# Editing a minibinder against Csm2

The target was the CRISPR system Cms protein Csm2 from Haliscomenobacteraceae, or possibly one domain of it.

Target sequence: MKPEDLNFDTIQAQELNQLAKDSASTFVQKDRLKTHQLRNVFSAIEKMRTLYKQAQRERDEAKKAKKMEDLKMQLIFLKPKIAYAAGRQRSVRYNFFPLVEAAVDAVDNAKDEDGAYQKFFALMESVVGYHKFFEAGK

Starting binder sequence: MSDLSDDFLDKLFDSDLFTFFKEILSEILKDFFDDDDDDDDEGKFWLMKALQYMFEALYKYFKNKGYDDDDFPEFLELLLEFVDEALKEYKSKH

The two are predicted to dock like this:
Amino acid sequence: MKPEDLNFDTIQAQELNQLAKDSASTFVQKDRLKTHQLRNVFSAIEKMRTLYKQAQRERDEAKKAKKMEDLKMQLIFLKPKIAYAAGRQRSVRYNFFPLVEAAVDAVDNAKDEDGAYQKFFALMESVVGYHKFFEAGK
Amino acid sequence: MSDLSDDFLDKLFDSDLFTFFKEILSEILKDFFDDDDDDDDEGKFWLMKALQYMFEALYKYFKNKGYDDDDFPEFLELLLEFVDEALKEYKSKH
């Protein structure tokens, strides 16, 4: 599956996991992408995940809507962050950047916003896990 | 005009967006002022793409705060003033 075909309204858990595994294998084996090169991007994603969990527990509709709007702004900020990382590091340019770009767009285009964020975070968490696995096996 | 600049500037300077914008711009300026170098034209393309995405993000942030398109040129003028101040500070230290 190519990143540009990613659709969070239709992708199944098995496909999502396989995409993460294949992507992380490529990042390590082909691009030589190292964990420290991803730090700023994944730190931003983890902050988004915390904010999403806080929004889901929020009982006040106005406070929940505020948190979800802040989350959407942080999603938008991922594109300049990943492009900036690609400007500094060749290993980010060819496969990791397109995956993150496609994942951001897939959330933005999804009809089921909550489901899309859940799949976005599952994808990114799986990428980190598989990246560590493949990097340790080098 | 002046109302936009005073209140908006205070909120903008405290935002993570502005901090990240300054970081990107600083790296672009550093690349242009480092004479030696580097043949990484592809890296410069990616830095310009990051700047393009940053202006798109700033525009969306601006609209999210309730300002309309008629106020956007003033927002850009204020942002360029901050860029100019950053450039003056950089040159005075180097």
């Amino acid at each position: 599956m190519k990143p540009e075909d990613l659709n969070f309204d239709t992708i199944q858990a098995q496909e999502l996991n396989q995409l993460a595994k294949d992507s992380a294998s490529t990042f390590v084996q082909k691009d030589r992408l190292k964990t420290h090169q991803l730090r700023n991007v994944f730190s931003a994603i983890e902050k988004m995940r915390t904010l999403y969990k806080q929004a889901q527990r929020e009982r006040d509709e106005a406070k929940k809507a505020k948190k979800m709007e802040d989350l959407k702004m942080q999603l938008i900020f991922l594109k300049p962050k990943i492009a900036y990382a690609a400007g500094r590091q060749r290993s980010v340019r060819y496969n990791f950047f397109p995956l993150v770009e496609a994942a951001v767009d897939a959330v933005d285009n999804a009809k089921d916003e909550d489901g899309a964020y859940q799949k976005f975070f599952a994808l990114m968490e799986s990428v980190v896990g598989y990246h560590k696995f493949f990097e340790a096996g080098k | 005009m002046s109302d936009l600049s005073d209140d908006f500037l205070d909120k903008l300077f405290d935002s993570d967006l502005f901090t990240f914008f300054k970081e990107i711009l600083s790296e672009i300026l550093k690349d242009f002022f480092d004479d030696d170098d580097d043949d990484d034209d592809e890296g410069k393309f990616w830095l310009m793409k990051a700047l393009q995405y940053m202006f798109e993000a700033l525009y969306k942030y601006f609209k999210n705060k309730g300002y309309d398109d008629d106020d956007f040129p003033e927002f850009l003028e204020l942002l360029l003033e901050f860029v100019d101040e950053a450039l003056k500070e950089y040159k005075s230290k180097h």

All structures and effects on binding were computed rather than measured.

1. Y53W was predicted to be damaging relative to the starting design, which remained the running best. The binder's Tyr53, on its third helix, had rested against target Lys79, Pro80 and Phe97 and formed a hydrogen bond with Glu101. With tryptophan there, the binder could not be placed reliably. The larger ring, which lacks a hydroxyl, probably could not reproduce that combination of fit and polar contact.

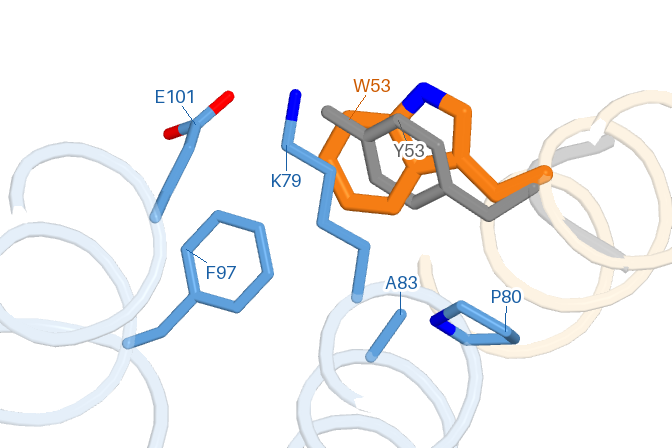
Y53W, with the old side chain in gray, the new one in orange, and target Lys79, Pro80, Ala83, Phe97 and Glu101 in blue. Dashes in these pictures mark polar contacts in a single prediction; the text counts only contacts that most of the models share.

2. D3K was predicted to be neutral and was not kept. Neither aspartate nor lysine made a lasting contact with the target from this binder loop, which may explain why reversing the charge mattered so little.

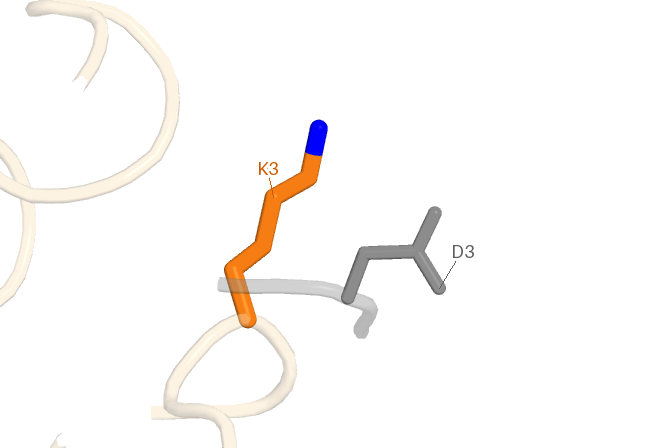
D3K, with the old binder superimposed on the new pose and no target residue near enough to draw.

3. The variant I24E/Y53E/K60Q scored far below the running best and was discarded. Binder Ile24 had lain against target Tyr84, and binder Lys60 against target Ile76, but the new complex was too uncertain for its contacts to be read. Y53E was a plausible cause, since it removed the binder's ring and could put a negative charge near target Glu101, although no edit was tested separately.

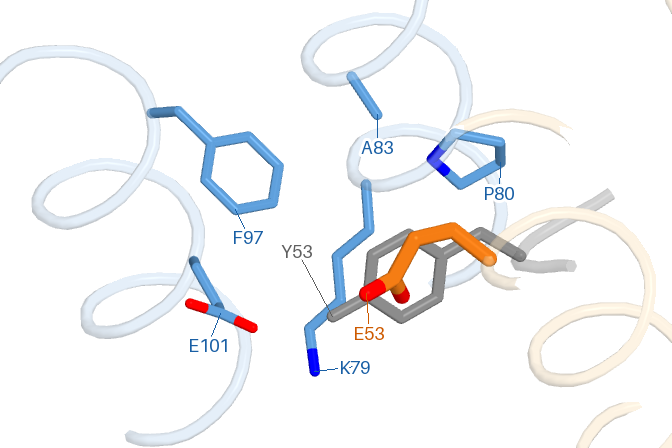
Y53E, shown with target Lys79, Pro80, Ala83, Phe97 and Glu101.

4. E23D/A57F/K60Q was predicted to be tolerated, leaving the running best unchanged. Binder Ala57 had touched target Phe77, and phenylalanine also reached Met73 and Ile76. Binder residue 60 moved from target Ile76 to Met73, while binder residue 23 only grazed target Tyr84 in either form. Wider coverage of the hydrophobic patch thus brought no net gain in this combination.

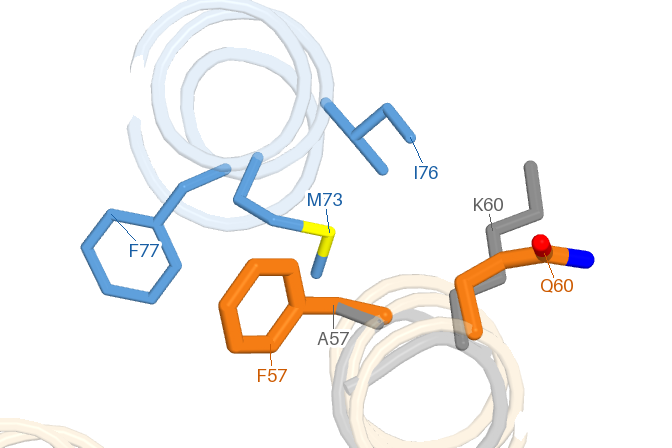
A57F and K60Q beside target Met73, Ile76 and Phe77.

5. F20Q/Y61W scored about level with the running best and was set aside. Phe20, on the binder's second helix, had nestled against target Pro80, Lys81 and Tyr84, whereas glutamine only brushed Gln74 and Phe77. Binder Trp61 met target Met73 as the tyrosine had. The contacts did not explain why losing the phenylalanine's packing carried no apparent cost.

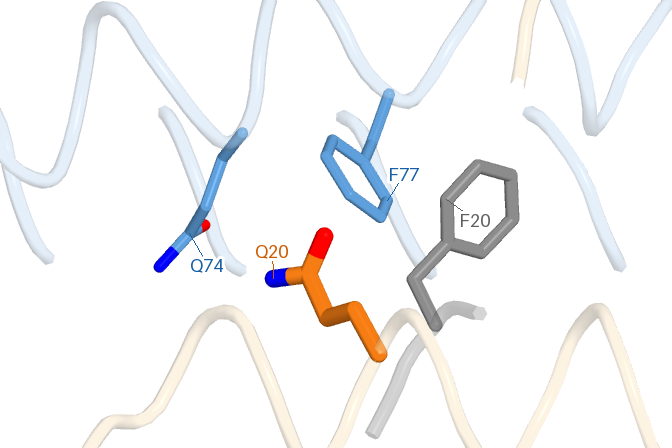
F20Q near target Gln74 and Phe77, with the old binder superimposed on the new pose.

6. The L47R/K60D variant was expected to be a weaker binder and was dropped. Binder Leu47 had covered target Tyr84 and Gly87, but arginine found no stable partner, and binder Asp60 scarcely reached target Ile76. Packing also shifted elsewhere: binder Phe20 and Ile24 left target Pro80 and Tyr84, respectively, while binder Phe21 and Ile28 picked up target Phe77 and Tyr84. Lost nonpolar contact at either edited position could have been responsible.

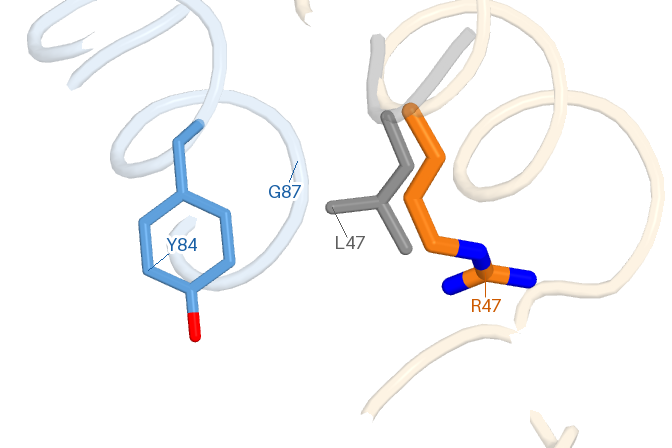
L47R, shown with target Tyr84 and Gly87.

7. E42R/L47M was predicted to be deleterious, and neither edit was retained. Binder Glu42 had lain against target Arg93 and Tyr94, making a salt bridge to the first and a hydrogen bond to the second. Arginine kept only a glancing contact with Arg93. Because binder Met47 still covered target Tyr84 and Gly87, the likelier cause was the charge reversal, which set one arginine against another.

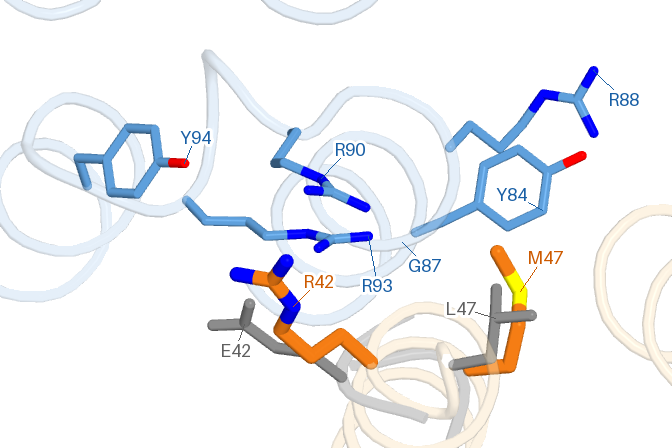
E42R and L47M among target Tyr84, Gly87, Arg88, Arg90, Arg93 and Tyr94.

8. For L17F/E27R the predicted effect was neutral, so the starting design still stood. Binder residue 17 stayed against target Phe77, and binder residue 27 against target Tyr84. Phenylalanine preserves hydrophobic character, and both glutamate and arginine can lay methylene groups on a ring, so the replacements may simply have done the same jobs.

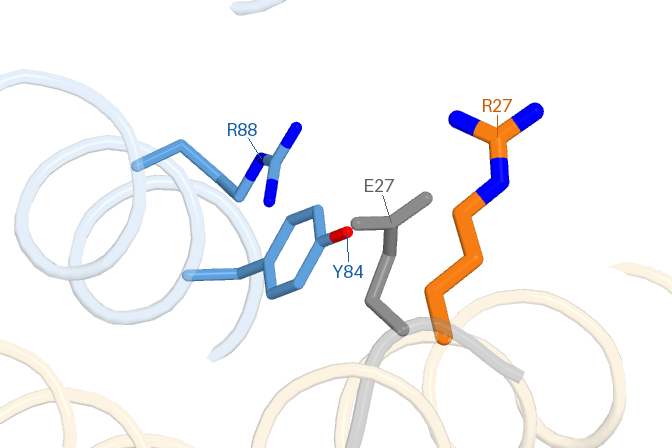
E27R beside target Tyr84 and Arg88.

9. N64V was predicted to be beneficial, and this variant became the running best. Binder Asn64 had touched target Glu69 and formed a hydrogen bond with it. Valine gave up that bond but packed against both Glu69 and Met73, and a new hydrogen bond appeared between binder Glu23 and target Tyr84. A surface hydrogen bond competes with water, so exchanging one for nonpolar contact may have been profitable.

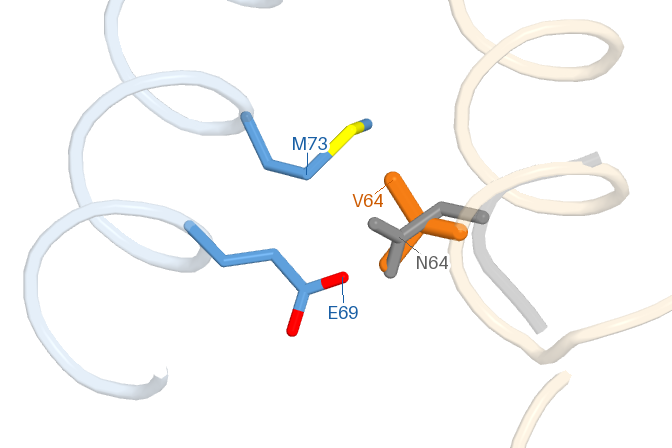
N64V beside target Glu69 and Met73.

10. F20E/W46F, made on the design carrying N64V, was predicted to be tolerated but was not adopted. Binder residue 20 traded its packing against target Phe77, Pro80, Lys81 and Tyr84 for a salt bridge to Lys81, which may have compensated. Binder Phe46 kept the tryptophan's contacts with target Ala86, Arg93 and Phe97 but no longer reached Gly87. Binder Glu23 also lost its packing and hydrogen bond with target Tyr84.

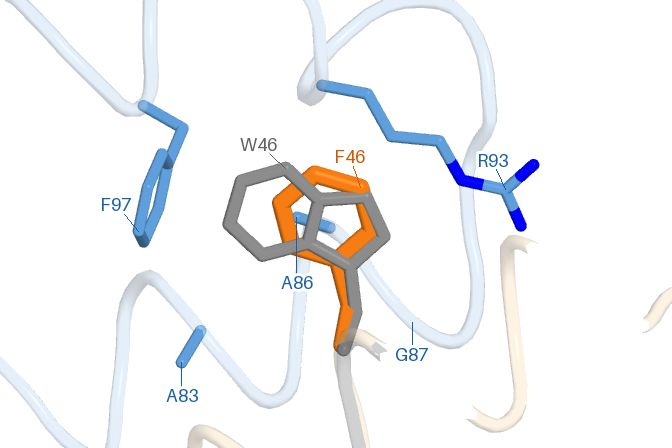
W46F among target Ala83, Ala86, Gly87, Arg93 and Phe97.

11. With A57L/V64A, the design was expected to be a much stronger binder, and it took over as the running best. Binder Ala57 had only skimmed target Met73 and Ile76, whereas leucine settled against both and against Phe77. Binder Met54 also gained contact with target Phe77. Binder Ala64, by contrast, gave up the valine's packing and barely reached target Glu69. The leucine's filling of the hydrophobic patch was a plausible explanation, though the edits were not separated. Phenylalanine had reached the same residues without a net gain in variant 4, so shape or the accompanying edits probably mattered too.

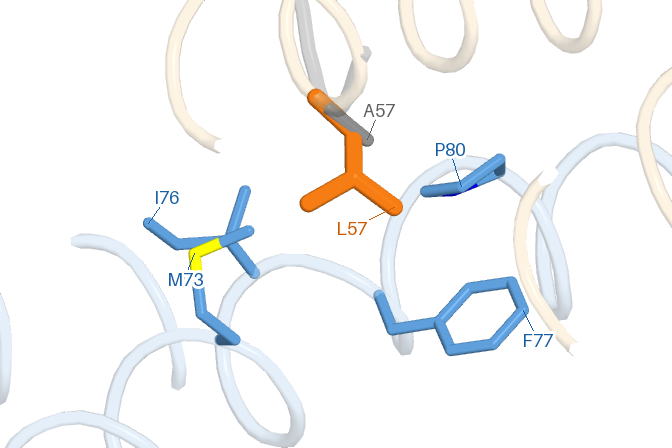
A57L, shown with target Met73, Ile76, Phe77 and Pro80.

12. F20H scored far below the new running best and was rejected. The binder's phenylalanine had spanned target Phe77, Pro80, Lys81 and Tyr84, but the more polar histidine made only slight contact with Lys81, and binder Glu23 no longer packed against target Tyr84. Histidine may have lost the packing without supplying the salt bridge that glutamate had made. That account was incomplete, however, because glutamine had supplied neither and was tolerated alongside Y61W in the starting design.

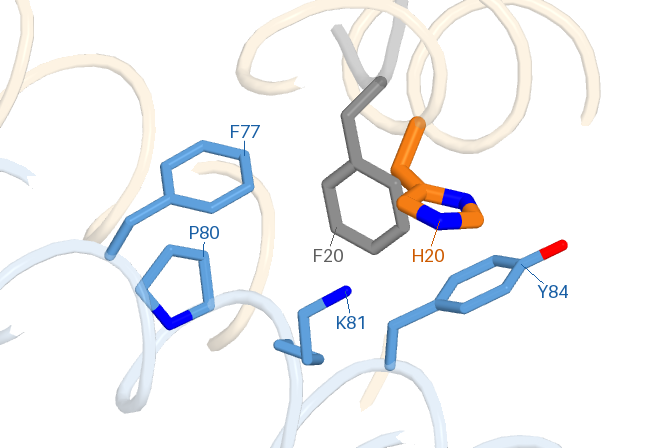
F20H among target Phe77, Pro80, Lys81 and Tyr84.

13. E27R/E42V/A50L was predicted to be severely damaging and was not carried forward. No dependable model of the complex emerged, leaving only the old contacts as a guide. Valine could not make binder Glu42's polar bonds to target Arg93 and Tyr94, and leucine may have been too large where binder Ala50 sat against target Ala83 and Tyr84. E27R, facing target Tyr84, was less suspect because it had been tolerated in variant 8.

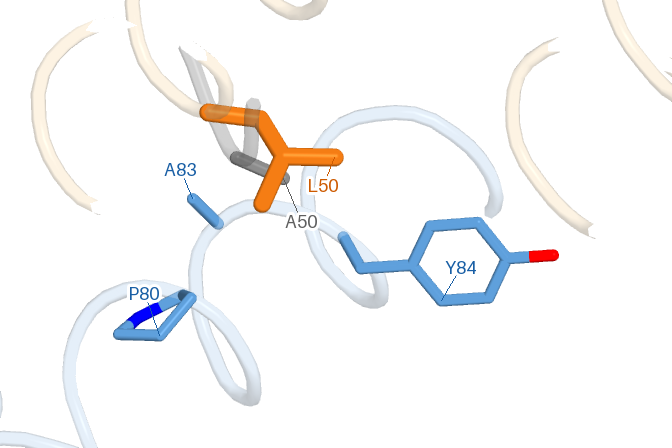
A50L, shown with target Pro80, Ala83 and Tyr84.

14. D31S/W46F/L47F was predicted to be advantageous, and all three edits entered the running best. Binder Phe47 kept the leucine's contacts with target Tyr84 and Gly87 and extended to Arg88. Binder Phe46 held target Ala86, Arg93 and Phe97 while releasing Gly87, and binder residue 31 had no consistent target partner before or after. Elsewhere, target Tyr84 lost its hydrogen bond to binder Glu23 and its packing with binder Ile24, and binder Tyr53 left target Phe97. A ring at binder position 47, able to lie against both tyrosine and arginine, may have outweighed these losses, but its share was not isolated.

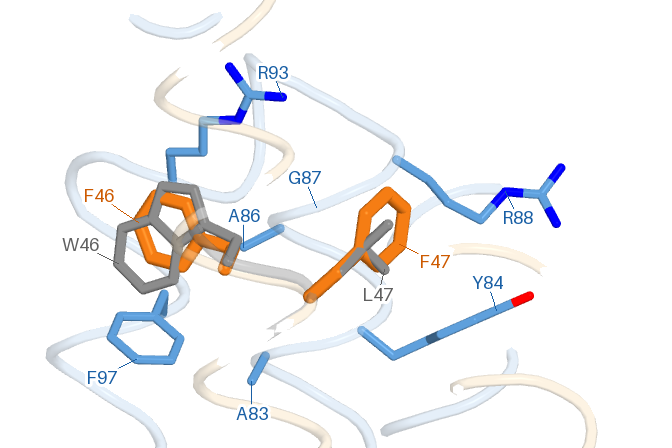
W46F and L47F among target Ala83, Tyr84, Ala86, Gly87, Arg88, Arg93 and Phe97.

15. L17Q/D38Y/M54L was expected to make a much weaker binder, so the running best was unchanged. Binder residue 17 still touched target Phe77, binder residue 54 still touched target Phe77 and Pro80, and binder loop residue 38 still made no steady contact. Farther along the interface, binder Leu57 lost target Met73 and binder Lys60 lost target Ile76, although binder Ile24 regained target Tyr84. Added polarity or altered branching beside target Phe77 may have disturbed the hydrophobic patch, but the contacts only partly explained so large a decline.

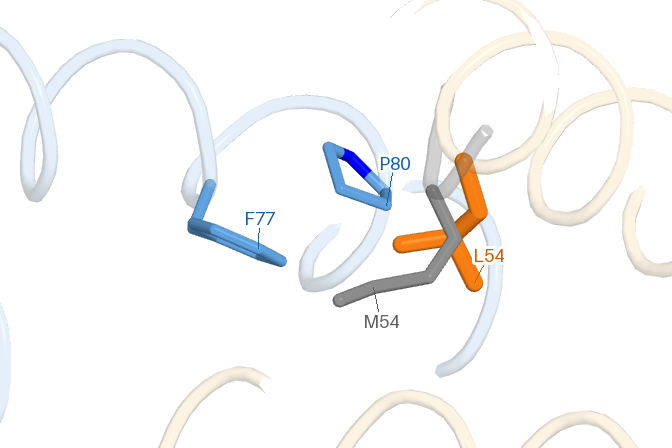
M54L beside target Phe77 and Pro80.

16. I24L scored about the same as the running best and was not kept. Leucine packed against target Tyr84, where the binder's isoleucine had by now only skirted that ring and Pro80. Two losses may have offset this: the salt bridge from binder Glu27 to target Arg88, and the contact of binder Met54 with target Phe77.

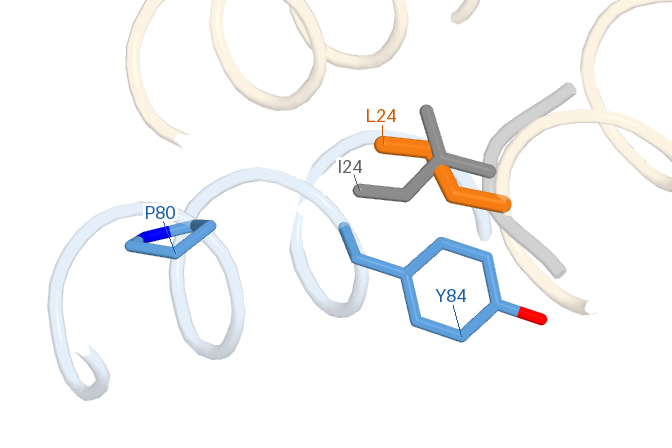
I24L beside target Pro80 and Tyr84.

17. D40F was predicted to be strongly deleterious and was discarded. From the loop preceding the binder's third helix, Asp40 had formed salt bridges with target Arg90 and Arg93. Phenylalanine made no persistent contact in their place. As this was a single edit, it suggested that pairing a negative charge with these arginines was an important part of the modelled interface.

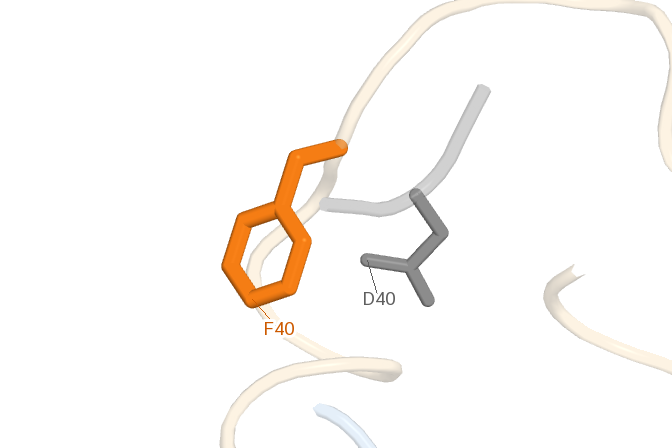
D40F, with the old binder superimposed on the new pose and no target residue near enough to draw.

The best design overall was variant 14, which was expected to be a much stronger binder than the starting design and had a confidently predicted interface. It carried D31S/W46F/L47F/A57L/N64A, with position 64 having passed through valine on the way to alanine.

Final binder sequence: MSDLSDDFLDKLFDSDLFTFFKEILSEILKSFFDDDDDDDDEGKFFFMKALQYMFELLYKYFKAKGYDDDDFPEFLELLLEFVDEALKEYKSKH

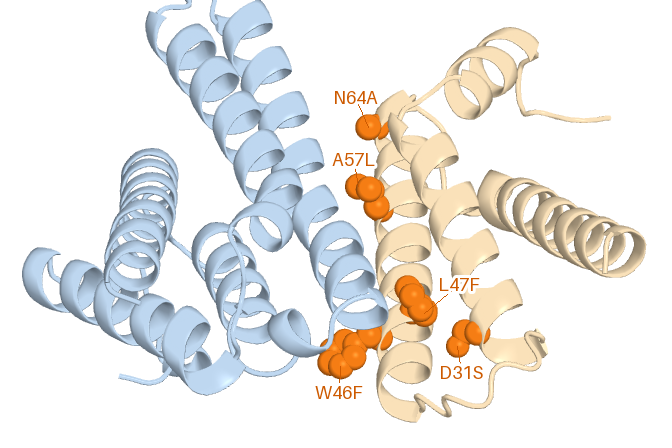
The whole final complex, with the target in pale blue, the binder in pale orange, and side chains that differ from the start as orange spheres.

The predictions favored a binder that covered the target's nonpolar helical face and answered the neighboring arginines with acids. At the patch formed by target Met73, Ile76 and Phe77, the preferred arrangement had leucine at binder position 57, supported by the binder's Leu17, Met54, Lys60 and Tyr61. With that leucine present, alanine sufficed at position 64. In the middle of the face, the predictions favored keeping binder Tyr53, which packed against target Lys79 and Pro80 while bonding to Glu101, and probably a small residue at binder position 50. Phenylalanine was the safest choice at binder position 20, although glutamine and glutamate were tolerated in earlier combinations. Phenylalanines at binder positions 46 and 47 appeared to suit the surface around target Tyr84, Arg88 and Phe97, while binder Asp40 and Glu42 supplied the negative charge for the target's Arg90 and Arg93 site.

Single edits argued against giving the binder tryptophan at position 53, histidine at 20 or phenylalanine in place of the acid at 40. Combined edits argued, less certainly, against removing the acid at 42, placing a charge at 47 or 53, adding an acid at 24 or 60, enlarging residue 50, or changing Leu17 and Met54 together. Extra contact alone did not reliably help, and the designs with improved predicted binding all extended nonpolar packing while keeping the binder's Tyr53, Asp40 and Glu42.